Side-chain choices in an antibody against a Salimicrobium CHY-type domain

The surface covered by this antibody Fv had two parts: a helical patch of aromatic and charged side chains, held mainly by the heavy chain (HC), and a histidine-rich loop, held mainly by the light chain (LC). Both belonged to a CHY-type domain-containing protein from Salimicrobium. All structures and binding effects described here were predicted by computation, and none was measured.

Target sequence: MDIHGIRLDDKTRCRHYHNYEDVVAIKFYCCGEYYACIKCHEEMTEHEVEVWPSERQGESGIYCGNCRKEMAVEVYKEQTECPYCAHPFNAGCRFHFPYYFE

Starting antibody: VH: EVQLQQSGPELVQPGASVKISCKTSGYNLTYDFMHWVKQSHGKSLEWIGGIFFGDGETSYKQSFKDKATLTVDKSSSTAYMELNSLTSEDSAVYYCATGNLRYWGQGTLVTVSA VL: DILLTQSPAILSVSPGERVSFSCRASQSIYNALHWFQQRINGSPRLLIEYATLLDSGIPSRFSGSGSGTDFTLTINSVESEDIADYYCQQGKQYPWTFGSGTKLEIK

The predicted pose of the binder on its target:
């Protein structure tokens, strides 16, 4: 699994968001590639971000760096922690949801 | 090069209001907060609050909730902090900062004198 | 609110000495502890983020360690340009808070 990000650790945390809870990587709809955050995507690519359309959010597009399992976009949006390993997710990620998902 | 340029020093009377500006260049604020920090003379730094550039949502330290008002103008990459009902306790240097406090403005000195 | 206690208030050392700054949090903040330098008449300058990550452009003589509640900033070999106040800041939760600072003096 190729997860992209700037100065990633083994839990897919990047330099922009490196808190204990920042273990989520997102598959960007525009390119189909996993990035640790929206800032990593902006710094590492030259194309514009495209959001996941509502009808496609049943597909796998979220990766938990703690347990290394993928989940559907719609499953992730309803969780405060990983459904597989119970690692907490950062609630502040909601500010970036409009840049990932419709 | 990332720059946060703040408006100049303010000398004001008690009871007045001031509005400090913070213009950012060389950094994309779309995905980030602008934070504001107070530093009274010879004292530590105190977080006032932050505002998300994308939608204007704000968070304030409780003690500043009725003192400070944060706004943004996305078209000019400029953030503002308005301080109302000024007293001598509001005399301080005020900083803006973004990138999770990686990039700081030069500070704006506010002096409240009778 | 999460209280950050810095000690000592003043460090006075000779050039070339190793110096350490202490910051203790009133509750666990995991790794969400950041270190700043402020020279006289200057703005705060980020040195270390997330307890251990050296910010770009910061000299390698600076390092950070710790997690949970007990954190340390170290300057391996102090230089005259390091004369400044040093602050820790927690980013775990709002309101973000700063320590009261440690003043570094060079003898």
């Amino acid at each position: 699994m190729d997860i992209h990000g700037i100065r990633l650790d083994d839990k897919t945390r990047c330099r922009h968001y490196h808190n204990y809870e920042d273990v989520v990587a997102i598959k960007f709809y525009c390119c189909g590639e996993y990035y640790a955050c929206i800032k990593c995507h902006e710094e590492m690519t030259e194309h514009e971000v495209e959001v996941w359309p509502s009808e496609r959010q049943g597909e796998s597009g979220i990766y938990c760096g703690n347990c290394r399992k993928e989940m559907a976009v719609e499953v992730y949006k309803e969780q405060t922690e990983c459904p597989y390993c119970a690692h907490p997710f950062n609630a502040g990620c909601r500010f970036h949801f409009p840049y990932y998902f419709e | 090069e990332v720059q946060l340029q703040q408006s100049g020093p303010e000398l004001v009377q008690p009871g007045a209001s001031v509005k400090i500006s913070c213009k950012t260049s060389g950094y994309n604020l779309t995905y980030d907060f602008m934070h504001w920090v107070k530093q009274s003379h010879g004292k530590s730094l105190e977080w006032i609050g932050g505002i998300f550039f994308g939608d204007g949502e704000t968070s304030y330290k409780q003690s500043f909730k009725d003192k400070a008002t944060l706004t943004v103008d996305k078209s000019s990459s400029t953030a503002y902090m308005e301080l109302n009902s000024l007293t001598s306790e509001d005399s301080a240097v005020y900083y803006c900062a973004t990138g999770n406090l990686r990039y700081w403005g030069q500070g704006t000195l506010v002096t409240v004198s009778a | 609110d999460i209280l950050l206690t810095q000690s000592p208030a003043i460090l006075s050392v000779s050039p070339g000495e190793r110096v350490s700054f202490s910051c203790r949090a009133s509750q666990s903040i995991y790794n969400a502890l950041h270190w700043f330098q402020q020279r006289i008449n200057g703005s705060p300058r980020l040195l270390i983020e997330y307890a251990t990550l050296l910010d770009s452009g910061i000299p390698s003589r600076f390092s950070g360690s710790g997690s949970g509640t007990d954190f340390t900033l170290t300057i391996n070999s102090v230089e005259s340009e390091d004369i400044a106040d040093y602050y820790c800041q927690q980013g775990k939760q709002y309101p973000w808070t700063f320590g009261s600072g440690t003043k570094l003096e060079i003898k």

Numbering runs sequentially along each chain. Antibody residues are marked HC or LC, and unmarked residues belong to the target. At the start, HC CDR1 lay against Ile38, Lys39, Glu42 and Tyr99, while HC CDR2 met the helix bearing Arg94, Phe95, His96 and Tyr99. The light chain followed the loop from His18 to Glu21. Each round tested one mutation against the working design, the best sequence found up to that point.

The first round put serine in place of LC Ala32, a CDR1 residue that only grazed Asn19. The variant was predicted to preserve affinity, and alanine stayed. The new hydroxyl formed a hydrogen bond to Asn19, but an exposed polar group must give up bonds to water to make such a contact, so the exchange may have been roughly even.

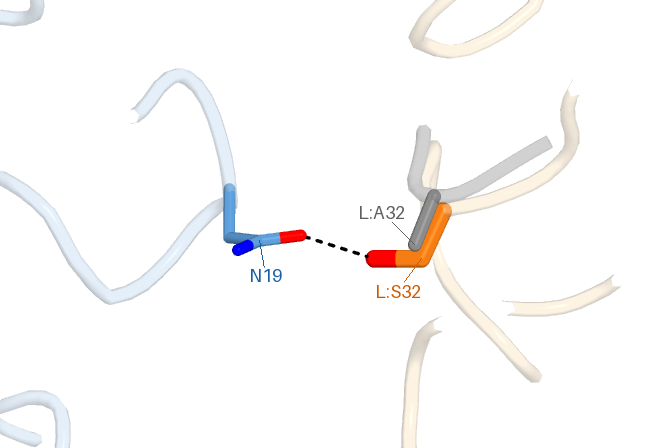
Serine in place of LC Ala32 beside Asn19, with the old side chain in gray, the new one in orange and the target in blue. Throughout, dashed lines are the polar contacts of just the one model drawn; the text follows the consensus of the predictions, so the two can differ.

The second round put methionine in place of HC Asn100, which reached from CDR3 to hydrogen-bond with the backbone of His16. This antibody was predicted to bind more weakly than the working design. Methionine merely brushed His16 and Asn19, and HC Asp32 ceased to pack against Lys39. A longer, nonpolar side chain seemed poorly suited to this polar edge of the loop.

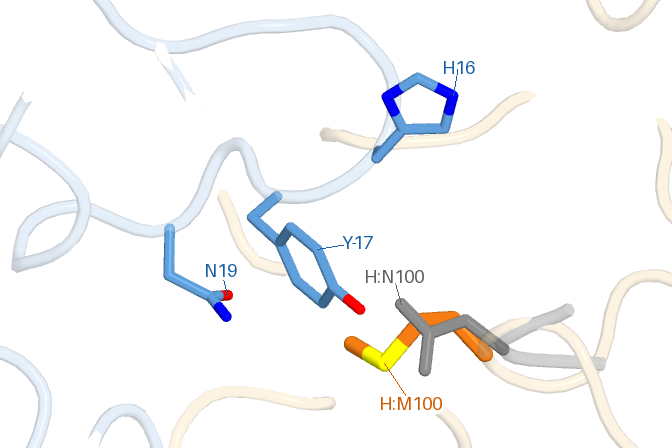
Methionine in place of HC Asn100, with His16, Tyr17 and Asn19.

Next came leucine in place of HC Phe33, whose ring lay against Phe95 from CDR1. Modelled recognition of the target was far poorer. Leucine left Phe95 and only skimmed His96, while HC Tyr27 lost its bond to Lys39 and HC Thr30 lost its hold on Tyr99. New light-chain contacts with the loop did not compensate. The flat ring probably helped seat the whole of HC CDR1, something a branched hydrophobic side chain could not reproduce.

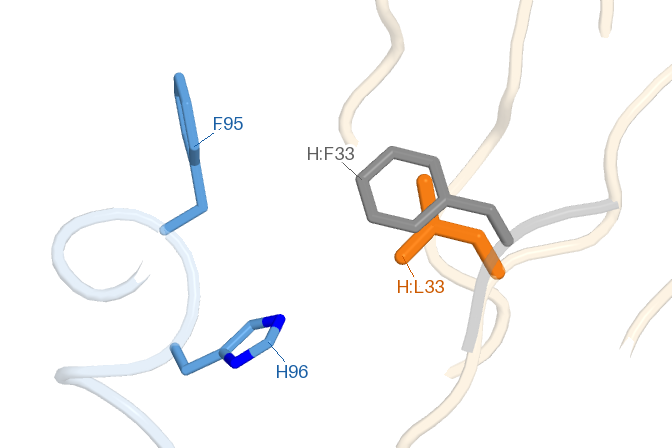
Leucine in place of HC Phe33, with Phe95 and His96.

The fourth round tried threonine in place of LC Leu53, a CDR2 residue packed against His18. The mutation pushed predicted binding sharply downward. The antibody could no longer be placed on the target with confidence, so no new contacts could be described. The shorter, more polar threonine may have been unable to cover the histidine ring.

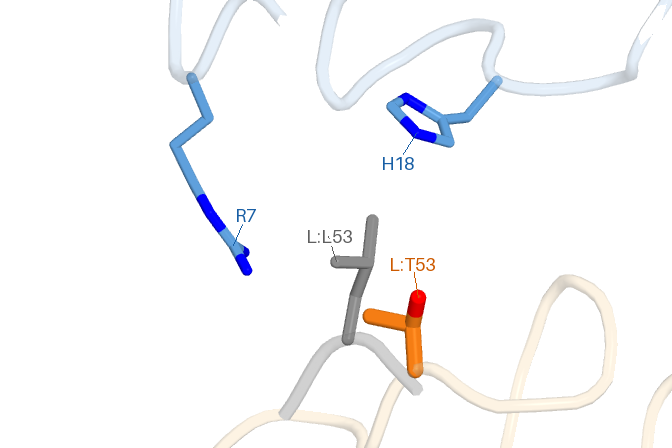
Threonine in place of LC Leu53, with Arg7 and His18.

The fifth round put serine in place of HC Asp55, which sat in CDR2 at the fringe of Phe95. The change was computed to favor binding, and HC Ser55 entered the working design. Serine made no persistent contact with the target, so no new interaction explained the gain. Removing a charge from beside a hydrophobic ring may have lowered the cost of displacing water there.

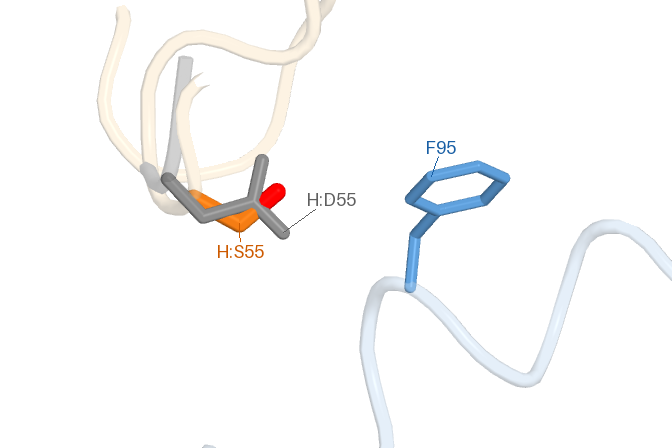
Serine in place of HC Asp55, near Phe95.

Tyrosine was then tried in place of LC Asn31, a CDR1 residue hydrogen-bonded to the backbone of His18. The variant was predicted to lower affinity and was set aside. Yet tyrosine kept that bond, added bonds to Arg13 and the backbone of Tyr20, and packed along His18, Asn19 and Tyr20. These contacts did not account for the loss, although fitting so large a ring may have strained the loops. A richer set of contacts was no guarantee of a better design.

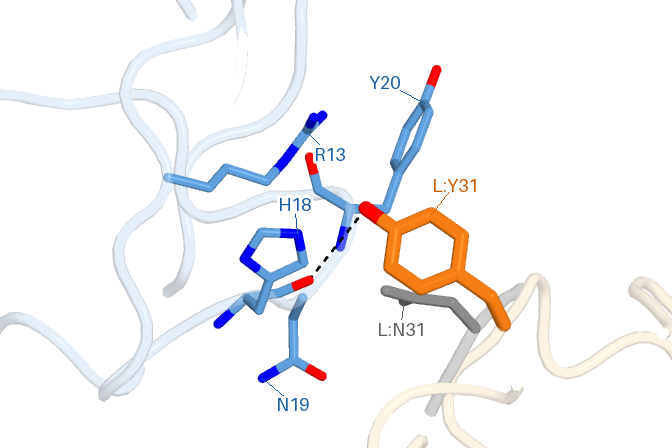
Tyrosine in place of LC Asn31, with Arg13, His18, Asn19 and Tyr20.

The seventh round put lysine in place of HC Glu57, a CDR2 residue that formed a salt bridge with Arg94 and packed against Phe95. This antibody was expected to bind much more weakly than the working design. Lysine still lay against Phe95, but the salt bridge was gone. The likely cause was the charge reversal, which replaced attraction to the arginine with repulsion.

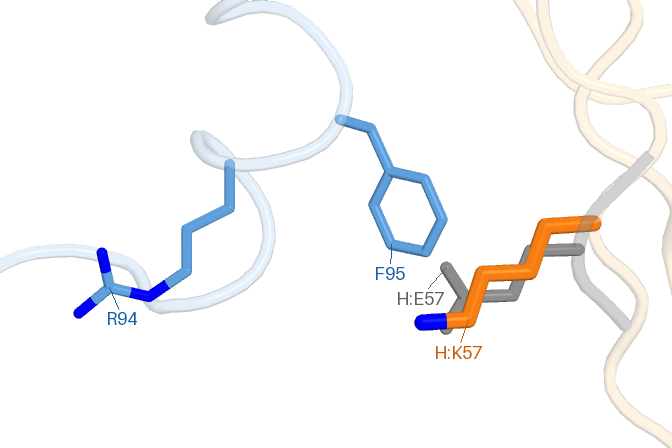
Lysine in place of HC Glu57, with Arg94 and Phe95.

The eighth round placed aspartate at LC Tyr50. This CDR2 tyrosine packed against His18 and Asn19 and hydrogen-bonded to the backbone of His16 and His18. Predicted recognition was poorer than in the working design. Aspartate made only glancing contact with His18 and Asn19. Other residues picked up contacts, and HC Arg102 no longer lay close to the like-charged Arg15, but this was not enough. A short, charged side chain probably paid for partial burial without gripping the loop in return.

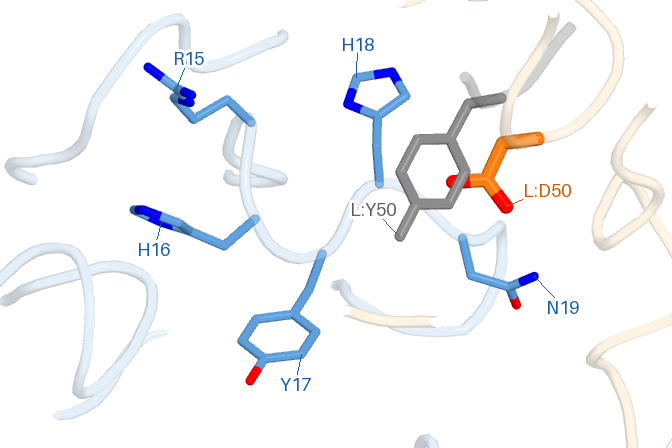
Aspartate in place of LC Tyr50, with the loop from Arg15 to Asn19.

Alanine followed in place of HC Gly54, a CDR2 residue in faint contact with Tyr99. The mutation moved modelled binding downward. The added methyl group packed against Tyr99, and some contacts appeared elsewhere, but HC Thr30 lost its packing on that ring and HC Glu57 lost its salt bridge to Arg94. Glycine may have supplied the room, or the backbone flexibility, that kept these neighbors in position.

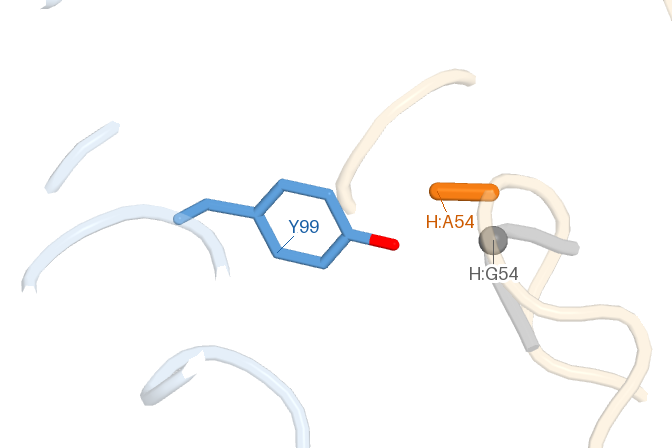
Alanine in place of HC Gly54, beside Tyr99.

The tenth round returned to LC Tyr50, still lying on His18 and Asn19 and bonded to the loop backbone, and substituted asparagine. The change was predicted to be neutral for binding, and tyrosine was retained. Asparagine packed against His18 and hydrogen-bonded to Asn19, while LC Tyr30 and LC Asn31 made further contacts with the loop. Since asparagine and aspartate are nearly the same size, the comparison suggested that aspartate had suffered from its charge or its lack of a hydrogen-bond donor. A ring was evidently not essential.

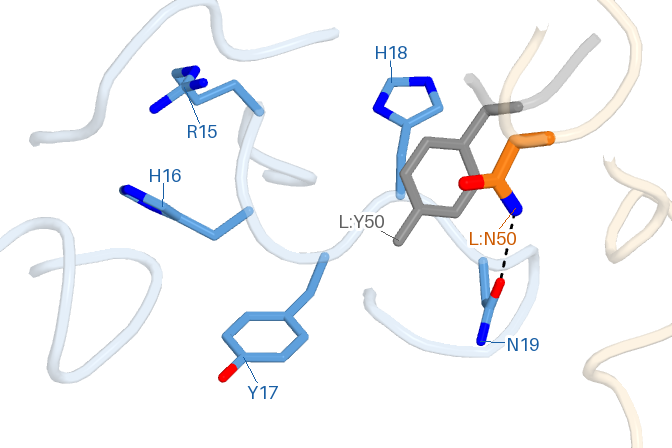
Asparagine in place of LC Tyr50, with the loop from Arg15 to Asn19.

The eleventh round put phenylalanine in place of LC Leu53, the residue resting on His18. The variant was classed as preserving predicted affinity, so leucine stayed. Phenylalanine kept the His18 contact and reached Arg7, which also formed a salt bridge with LC Glu49. Together with the threonine result, this implied that the position needed a sizable hydrophobic side chain, but that reaching beyond His18 brought no net benefit.

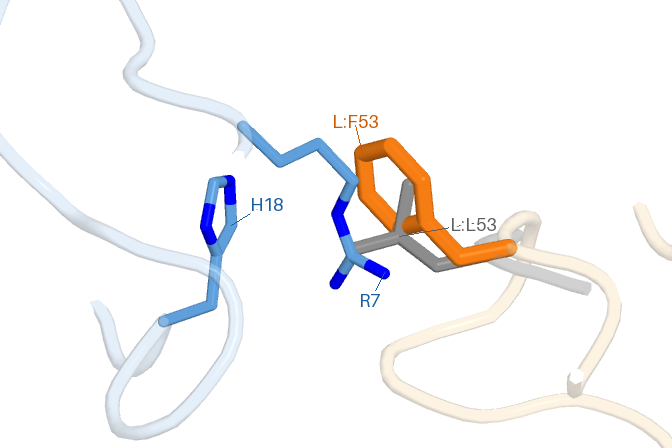
Phenylalanine in place of LC Leu53, with Arg7 and His18.

Leucine was next tested in place of HC Tyr31, a CDR1 residue that packed against Ile38, Lys39 and Tyr99 and bonded through its backbone to His96. This antibody was computed to bind more weakly than the working design. Leucine kept all these partners, although neighboring HC Thr30 no longer packed against Tyr99. The broad tyrosine ring probably filled the space between the helices more completely.

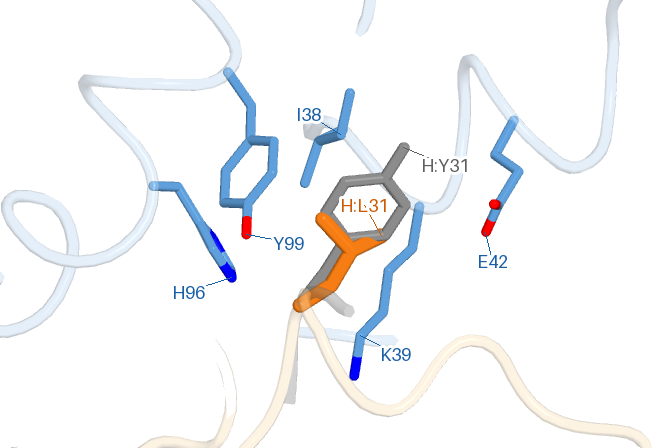
Leucine in place of HC Tyr31, with Ile38, Lys39, Glu42, His96 and Tyr99.

The thirteenth round put phenylalanine in place of LC Tyr94, a CDR3 residue with no lasting target contact. Predicted recognition improved, and LC Phe94 joined HC Ser55 in the working design. Phenylalanine likewise stayed clear of the target, but LC Tyr30 now packed against Glu21, and LC Asn31 packed against Asn19 and bonded to the backbone of Tyr20. Removing the hydroxyl may have subtly repositioned the light-chain loops. However, the same contacts had appeared in variants that did not improve, so the cause remained uncertain.

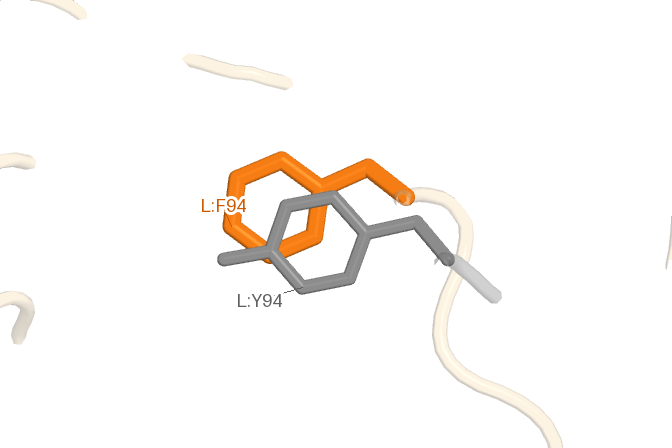
Phenylalanine in place of LC Tyr94, with no target residue close enough to be shown.

Glycine was then tried in place of LC Tyr50, which at this stage packed against His18 and Asn19 and bonded to the backbone of His16. The mutation drove predicted binding steeply downward. Glycine made no sustained contact with the target, and separating HC Arg102 from Arg15 again failed to rescue the design. The variants at this position followed a plausible order: tyrosine and asparagine held the loop, aspartate hardly reached it, and glycine let it go.

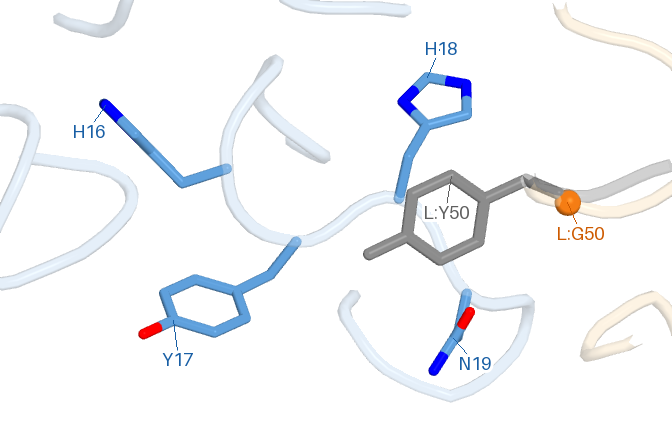
Glycine in place of LC Tyr50, with His16, Tyr17, His18 and Asn19.

The fifteenth round put phenylalanine in place of HC Asn100, which by now only brushed His16 and Tyr17. The change was predicted to be strongly unfavorable for binding. The ring packed against Tyr17, but LC Lys92 lost its packing on Glu21. Because asparagine's earlier hydrogen bond was already absent, its loss could not be the explanation. Methionine and phenylalanine together suggested that this site had little tolerance for hydrophobic bulk.

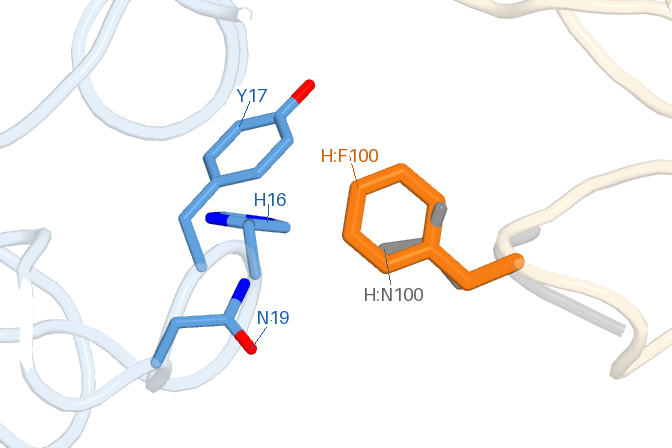
Phenylalanine in place of HC Asn100, with His16, Tyr17 and Asn19.

The best design overall thus carried serine in place of HC Asp55 and phenylalanine in place of LC Tyr94. It was predicted to bind far better than the starting antibody, with a confidently modelled interface.

Final antibody: VH: EVQLQQSGPELVQPGASVKISCKTSGYNLTYDFMHWVKQSHGKSLEWIGGIFFGSGETSYKQSFKDKATLTVDKSSSTAYMELNSLTSEDSAVYYCATGNLRYWGQGTLVTVSA VL: DILLTQSPAILSVSPGERVSFSCRASQSIYNALHWFQQRINGSPRLLIEYATLLDSGIPSRFSGSGSGTDFTLTINSVESEDIADYYCQQGKQFPWTFGSGTKLEIK

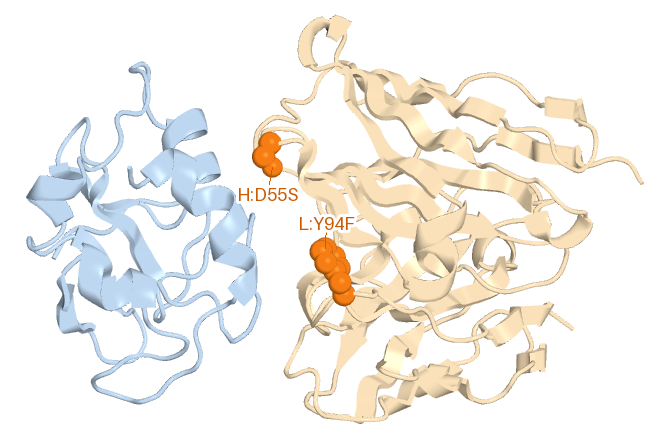
The whole final complex, with the target in pale blue, the antibody in pale orange and the side chains that differ from the start as orange spheres.

On the helical patch, the predictions favored aromatic rings at HC Tyr31 and HC Phe33, where leucine was a poor substitute, and an acid at HC Glu57 facing Arg94. They also favored glycine at HC position 54 and a small, neutral serine at HC position 55. HC Phe52 against Phe95, His96 and Tyr99, and the salt bridges from HC Asp32 to Lys39 and LC Lys92 to Glu21, were present in both the starting and final models but were never tested by mutation.

Along the histidine-rich loop, the predictions favored leucine or phenylalanine at LC position 53 to cover His18, tyrosine or asparagine at LC position 50, and compact, polar asparagines at LC position 31 and HC position 100. Just behind the interface, they preferred phenylalanine at LC position 94. They argued against a positive charge facing Arg94, an acid or an empty space at LC position 50, a short polar side chain at LC position 53, and extra bulk in place of either asparagine, even where that bulk made new contacts.